# Designing a minibinder against Prochlorococcus PurS

The target is the phosphoribosylformylglycinamidine synthase subunit PurS from Prochlorococcus.

Target sequence: MDQFAVKVFVRLRPSVLDPAGEATKSASIKLGAEGIKSLRIGKMIEVKIEGDGENEVREKIDLLCDRLFANTVIEDYEYSLEKL

Starting binder sequence: GGPLSPEEERELEELSLSLGPSLASIREMAKSLSDKAFDDLLEEFLKVIRKPIKRMPAAKEVFRARLKDIDEFKAIIPDKADKLRAGIEAVLNE

This is the structural model for those sequences.
């Protein structure tokens, strides 16, 4: 079996208000970062996983993203996968 | 109160679902922020939540339901948790 490193990024959909992100943006601007046009907070999940090829691993990661890592009603996800 | 439009109902549901993750982000930042940086962040957060409450007073119930979540992290960062709770309560009583 091959070993893979997966980085999963989960973010609120752009149309969904992110109160912590908005508050962080405003606070950052007050510290002098006036060029910030947008700021949103998400999560990154690092997964090390074994599988028989990339396709099997992608199927498992898709399942985890859809069922556990993200609430797909309000969040989008994307991930990168690298064979080790 | 009165009936909400379908769009307002969607906004409240989305807010209800997103507020948990948002409060969790503030809790994590609070663990490492200086008192000054946290006070500044909290001030901006309270400004952000006033907007949906002013537009849709029903949003008050969404924030009120989350006050218990703040109580849960009091054991870790009690002073900042107290400030966050008191700030939200003040907004709800405006």

All structures and binding effects described here are computational predictions, and none has been measured.

1. The first candidate changes the binder's serine 25 to leucine and phenylalanine 45 to tyrosine, and it scores far below the starting design. In that design, Ser25 on helix 1 rests against the target's Ile41, while Phe45 on helix 2 covers the target's Pro19 and Ala23. With the substitutions, the binder can no longer be placed reliably, so there are no new contacts to inspect. Leucine may be too bulky for its site, or the tyrosine hydroxyl may lack a partner on a nonpolar surface, but the pair cannot be separated.

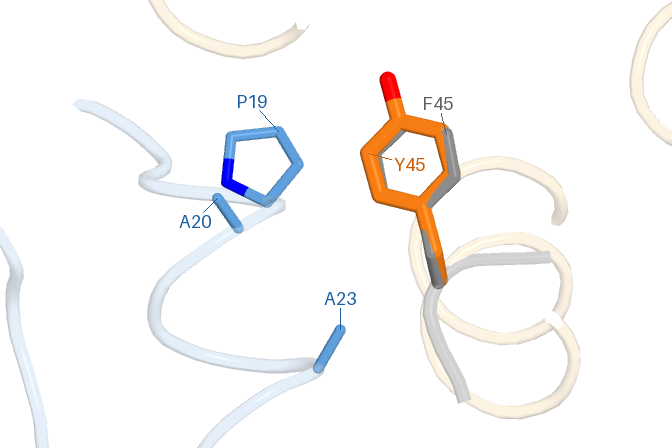
Phenylalanine 45 to tyrosine beside the target's Pro19, Ala20 and Ala23, with the old side chain in gray, the new one in orange and target residues in blue. Throughout, dashed lines are the polar contacts of just the one model drawn; the text counts only contacts that most of the models share.

2. Changing leucine 41 to phenylalanine and valine 48 to alanine is expected to reduce affinity sharply. Both positions are on binder helix 2, where Leu41 lies against the target's Ala23 and Thr24, and Val48 against its Pro19 and Glu22. The candidate has no dependable bound arrangement. A rigid ring at one site and a smaller side chain at the other could each spoil the fit between helices, and either might be responsible.

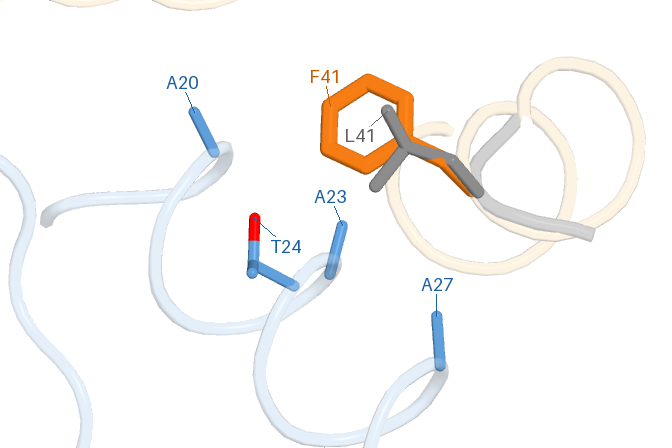
Leucine 41 to phenylalanine, with the target's Ala20, Ala23, Thr24 and Ala27.

3. With glutamate 14 to arginine and serine 22 to asparagine, both on helix 1, the candidate scores well below the starting design. Glu14 originally touches the target's Val16. Ser22 sits against the target's Pro19 and hydrogen bonds to the backbone of its Ala20. The modelled docking now becomes uncertain. A serine that reaches the target backbone may leave little room for a longer amide, although the charge reversal at position 14 could also be the cause.

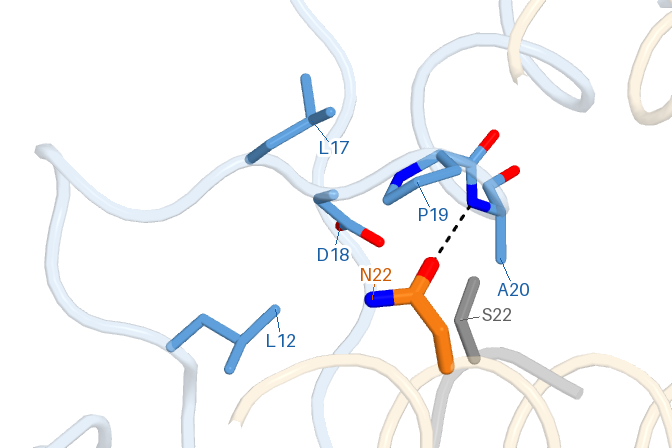
Serine 22 to asparagine, with the target's Leu12, Leu17, Asp18, Pro19 and Ala20.

4. Aspartate 40 to leucine, a single substitution on helix 2, is expected to enhance affinity. The aspartate makes no lasting contact with the target, whereas leucine reaches the target's Ala27 and Leu31. The likely benefit is that a hydrophobic side chain now covers a nonpolar stretch of the target helix, and a carboxylate no longer sits beside it. This candidate becomes the best design so far, and Leu40 is carried forward.

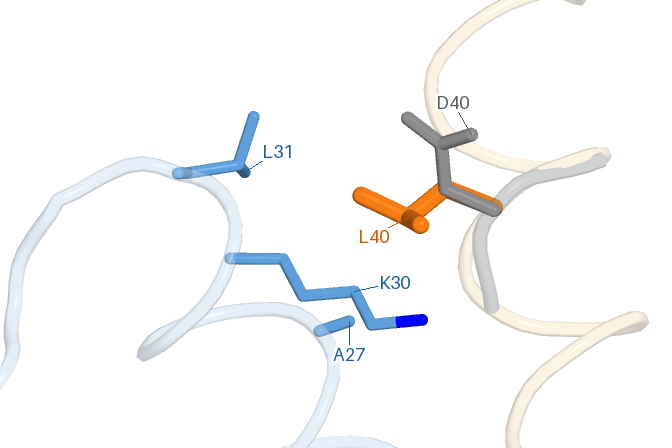
Aspartate 40 to leucine, with the target's Ala27, Lys30 and Leu31.

5. The next candidate combines proline 52 to isoleucine with lysine 83 to arginine, and it scores above the best design so far. Pro52 on helix 2 has no regular partner on the target, but Ile52 meets the target's Leu17. Position 83, on helix 4, stays out of contact with either side chain. Elsewhere, the binder's Phe45 picks up the target's Ala20, and the binder's Leu41 loses the target's Thr24. The new hydrophobic contact is the more plausible explanation, perhaps helped by removing a proline from a helix, but neither substitution is tested alone. Both are kept.

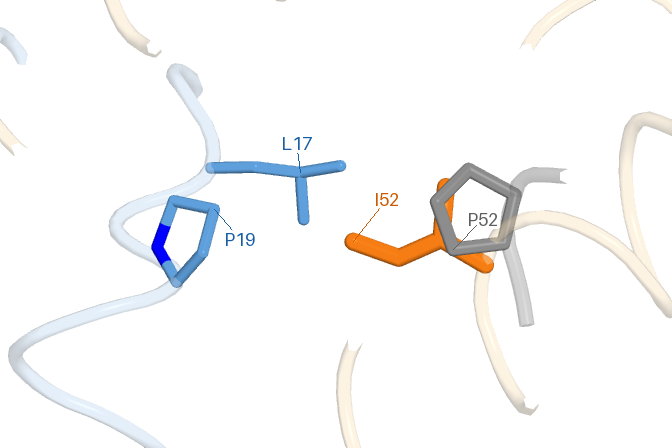
Proline 52 to isoleucine, with the target's Leu17 and Pro19.

6. Glutamate 44 to isoleucine drops the candidate far below the best design so far. Glu44, on helix 2, lies across the target's Ala23, Ser26, Ala27 and Lys30 and forms a salt bridge with that lysine. With isoleucine, the prediction fails to settle on a trustworthy complex. A branched, nonpolar side chain offers nothing to the lysine's amino group and may fit poorly so close to the target helix. Glu44 stays.

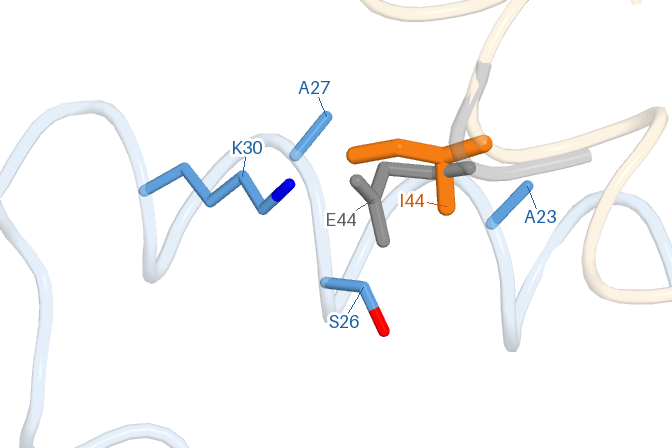
Glutamate 44 to isoleucine, with the target's Ala23, Ser26, Ala27 and Lys30.

7. Glutamate 14 to leucine, together with methionine 29 to glutamine, leaves predicted affinity about the same. In the best design so far, Glu14 contacts the target's Val16 and Ile74, while leucine only grazes Val73 and Ile74. Further along helix 1, Met29 brushes the target's Thr24 and Ile41, and glutamine replaces this with a hydrogen bond to Thr24. The binder's Leu41 also regains contact with that threonine. Gains here may offset the looser fit at position 14, or all these effects may be small. Neither substitution is retained.

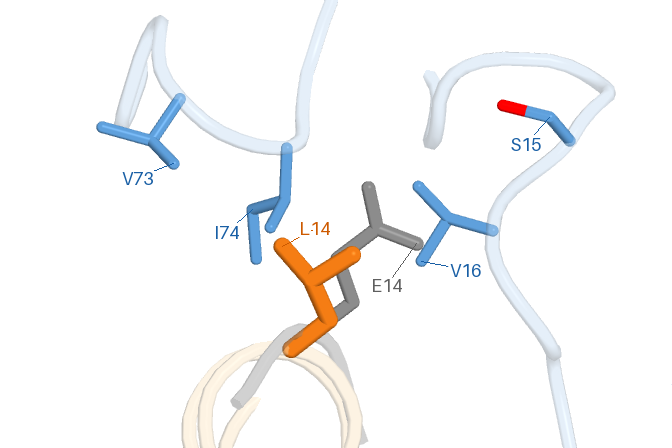
Glutamate 14 to leucine, with the target's Ser15, Val16, Val73 and Ile74.

8. Changing the binder's leucine 17 to methionine gives a candidate that scores level with the best design so far. From helix 1, both side chains lie against Val73 and Ile74 in a target loop. Methionine is similar in size and also hydrophobic, so it seems to cover this patch equally well. The leucine remains.

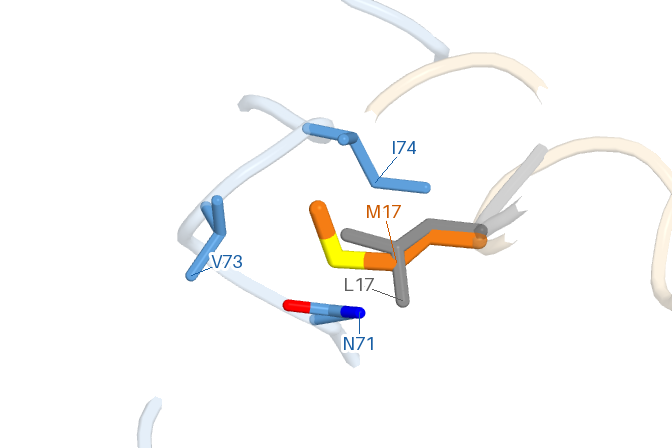
The binder's leucine 17 to methionine, with the target's Asn71, Val73 and Ile74.

9. Glutamate 11 to aspartate makes no appreciable difference to expected affinity. Glu11, on helix 1, has only a glancing contact with the target's Leu17, and the shorter aspartate falls out of reach. The charge is conserved, and the lost contact apparently contributes little at this edge of the interface. The substitution is not kept.

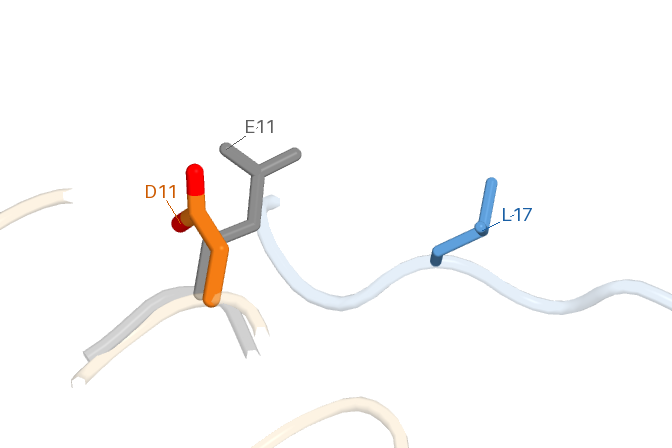
Glutamate 11 to aspartate, with the target's Leu17.

10. This candidate changes the binder's leucine 17 to alanine and returns leucine 40 to aspartate, and it scores far below the best design so far. Alanine still touches the target's Ile74 but no longer reaches Val73. Asp40 gives up the leucine's contacts with the target's Ala27, Lys30 and Leu31. Hydrophobic coverage therefore shrinks on both binding helices. Candidate 4 already favors leucine over aspartate at position 40, so the reversal probably explains part of the drop, and the alanine's share is unknown.

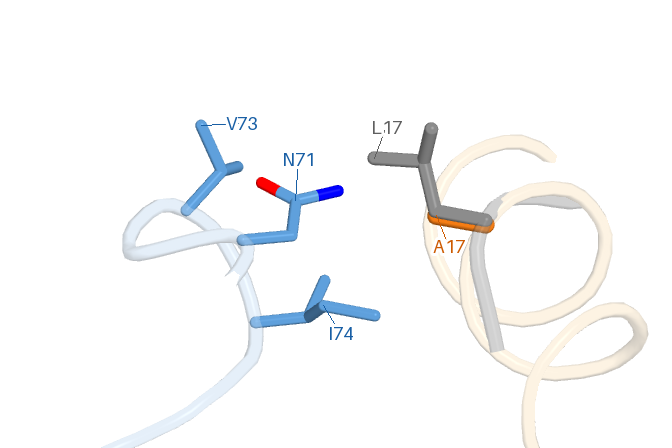
The binder's leucine 17 to alanine, with the target's Asn71, Val73 and Ile74.

11. Glutamate 14 to isoleucine and proline 21 to alanine are together expected to enhance affinity. Ile14 keeps the contact with the target's Val16, though it loses Ile74, and position 21 has no stable target contact before or after. Other binder residues shift: Ser22 gains a side-chain contact with the target's Ala20, and Leu41 recovers the target's Thr24. Meanwhile the binder's Ser18, Ser25 and Phe45 draw away from the target's Leu12, Ile41 and Ala20, respectively. These exchanges do not clearly explain the gain. Isoleucine may suit Val16 better than a charged residue does, and alanine may make helix 1 more regular, but neither can be credited alone. Both enter the best design so far.

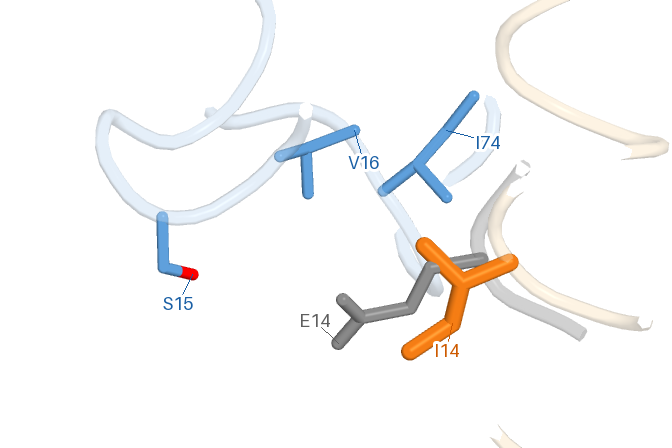
Glutamate 14 to isoleucine, with the target's Ser15, Val16 and Ile74.

12. Pairing the binder's leucine 17 to methionine with leucine 40 to serine produces essentially no change in predicted affinity. Met17 again covers the target's Val73 and Ile74. Ser40 merely skims the target's Ala27, where leucine engages Ala27, Lys30 and Leu31. Since methionine is neutral by itself in candidate 8, serine appears to cost little. That qualifies the reading of candidate 4, where removing the aspartate may matter as much as adding the leucine's contacts. Both leucines stay.

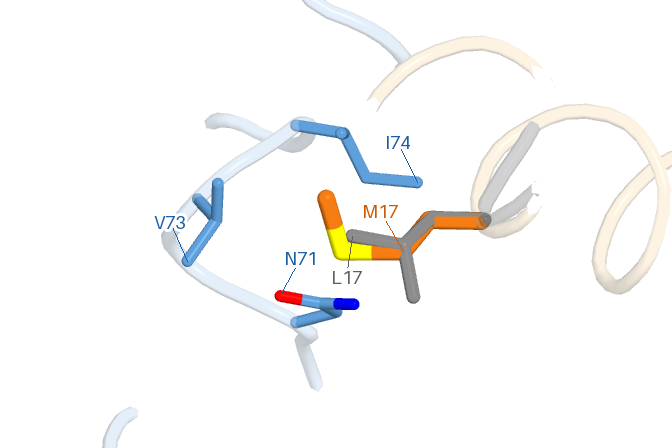
The binder's leucine 17 to methionine, with the target's Asn71, Val73 and Ile74.

13. With glutamate 44 to asparagine, the candidate scores on a par with the best design so far. Asparagine loses the target's Ala27 but still lies against Ala23, Ser26 and Lys30, and a hydrogen bond to Lys30 replaces the salt bridge. Set beside the isoleucine in candidate 6, this suggests that the site needs a polar partner for the lysine, though not necessarily a charged one. Glu44 is retained.

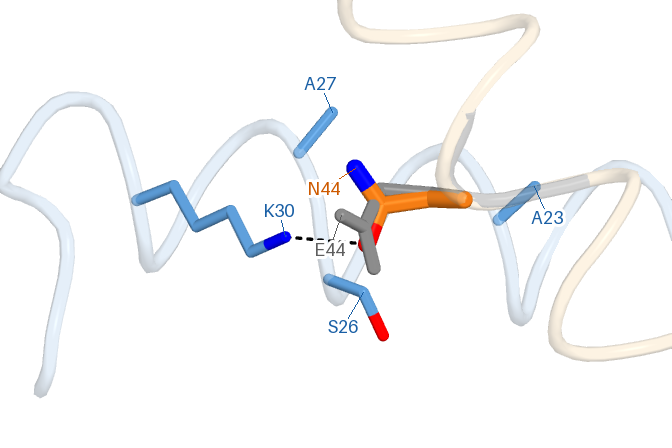
Glutamate 44 to asparagine, with the target's Ala23, Ser26, Ala27 and Lys30.

14. Serine 25 to aspartate plus leucine 41 to methionine is expected to leave affinity roughly unchanged. Ser25 by now only brushes the target's Ala20 and Ile41. Aspartate makes firmer contact with that isoleucine but brings its negative charge near the target's Asp18. Met41 lightly touches the target's Ala23, Thr24 and Ala27, where leucine sits firmly against the first two. The binder's Ser18 also loses its hydrogen bond to the backbone of the target's Leu17, and the binder's Val48 loses the target's Ala23. The contacts look poorer overall, so they do not readily explain the even result. Neither substitution is adopted.

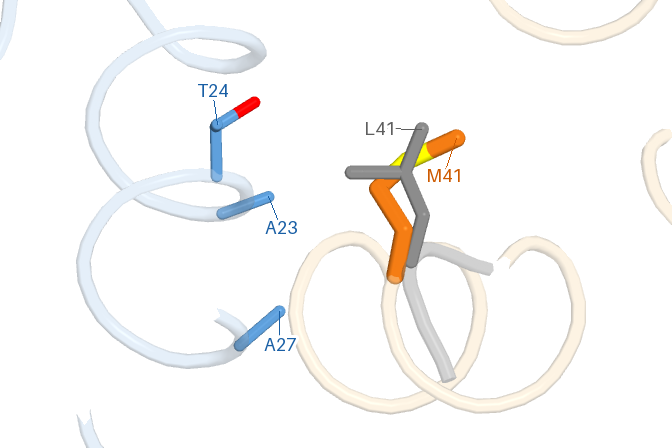
Leucine 41 to methionine, with the target's Ala23, Thr24 and Ala27.

15. Changing isoleucine 14 to valine and leucine 41 to lysine is expected to reduce affinity substantially. Valine preserves the contact with the target's Val16. Lysine hydrogen bonds to the target's Thr24 but gives up the leucine's close fit against Ala23 and Thr24, and the binder's Ile26 loses the target's Ala20. The lysine is the likelier cause, since one hydrogen bond may not repay putting a charge on a largely nonpolar surface, but this pair does not isolate it. Ile14 and Leu41 remain.

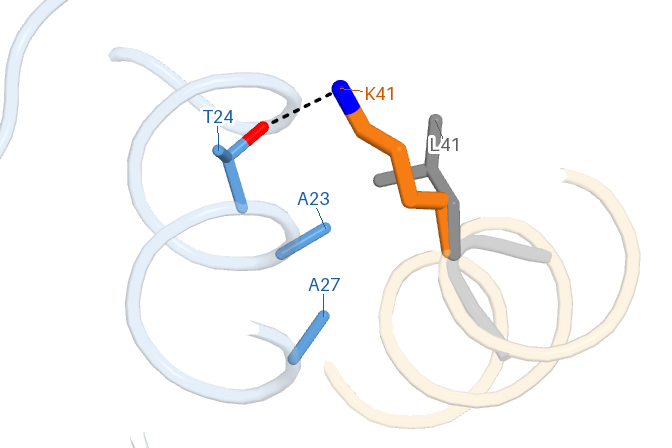
Leucine 41 to lysine, with the target's Ala23, Thr24 and Ala27.

16. Valine 48 to phenylalanine scores about the same as the best design so far. Valine contacts the target's Pro19, Glu22 and Ala23, and the ring keeps the first two while trading Ala23 for the target's Leu17. The binder's Ser22 also gains a hydrogen bond to the target's Asp18. There seems to be room for a larger hydrophobic side chain here, but filling it brings no net predicted benefit, and valine stays.

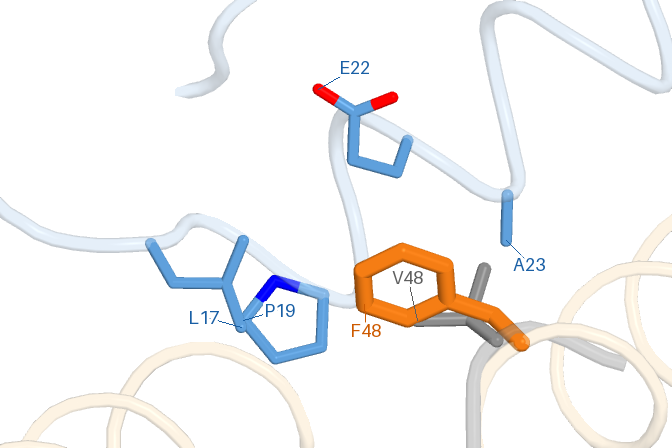
Valine 48 to phenylalanine, with the target's Leu17, Pro19, Glu22 and Ala23.

17. Isoleucine 26 to arginine puts the candidate far below the best design so far. Ile26, on helix 1, rests against the target's Ala20, and with arginine no reliable binding position emerges. A long, charged side chain is probably a poor match for this small nonpolar spot, and it may also disturb the binder's own packing. The isoleucine is kept.

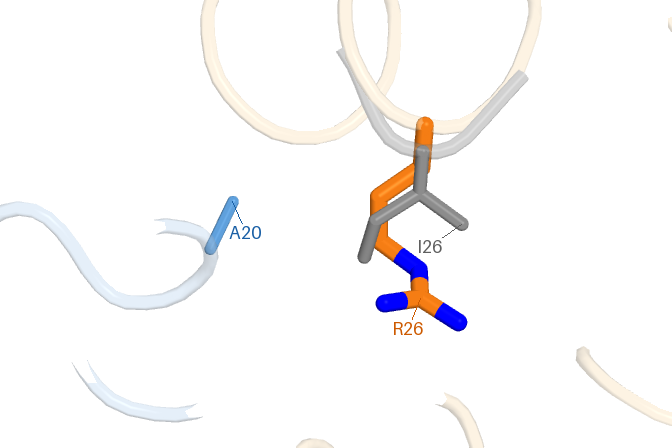
Isoleucine 26 to arginine, with the target's Ala20.

The best design overall is candidate 11, which scores far above the starting design and has a confidently predicted interface. It carries glutamate 14 to isoleucine, proline 21 to alanine, aspartate 40 to leucine, proline 52 to isoleucine and lysine 83 to arginine.

Final binder sequence: GGPLSPEEERELEILSLSLGASLASIREMAKSLSDKAFDLLLEEFLKVIRKIIKRMPAAKEVFRARLKDIDEFKAIIPDKADRLRAGIEAVLNE

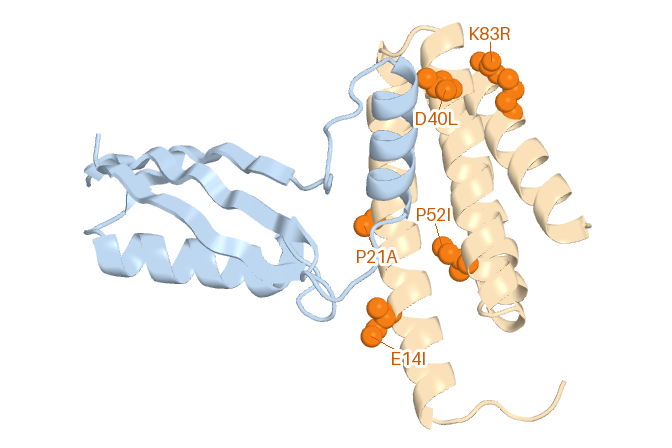
The whole final complex, with the target in pale blue, the binder in pale orange and the side chains that differ from the start as orange spheres.

For this target, the predictions favor two binder helices presenting mostly hydrophobic side chains to the target helix from Pro19 to Leu31 and its neighboring loops. On helix 1, Ile14 meets the target's Val16, leucine or methionine at position 17 covers Val73 and Ile74, and Ile26 sits against Ala20. Between them, the binder's small Ser18 and Ser22 hydrogen bond to the target backbone at Leu17 and Ala20.

On helix 2, the predictions favor Leu41 and Phe45 around the target's Ala23, valine or phenylalanine at position 48 against Pro19, and Ile52 against the target's Leu17. Position 40 prefers leucine to aspartate, although serine appears tolerated. Position 44 calls for a polar partner for the target's Lys30, either glutamate or asparagine.

The clearest things to avoid are arginine at binder position 26, isoleucine at 44 and aspartate at 40. Arginine at 14, alanine at 17, asparagine at 22, leucine at 25, lysine or phenylalanine at 41, tyrosine at 45 and alanine at 48 also warrant caution, although each appears only within a poorly scoring pair.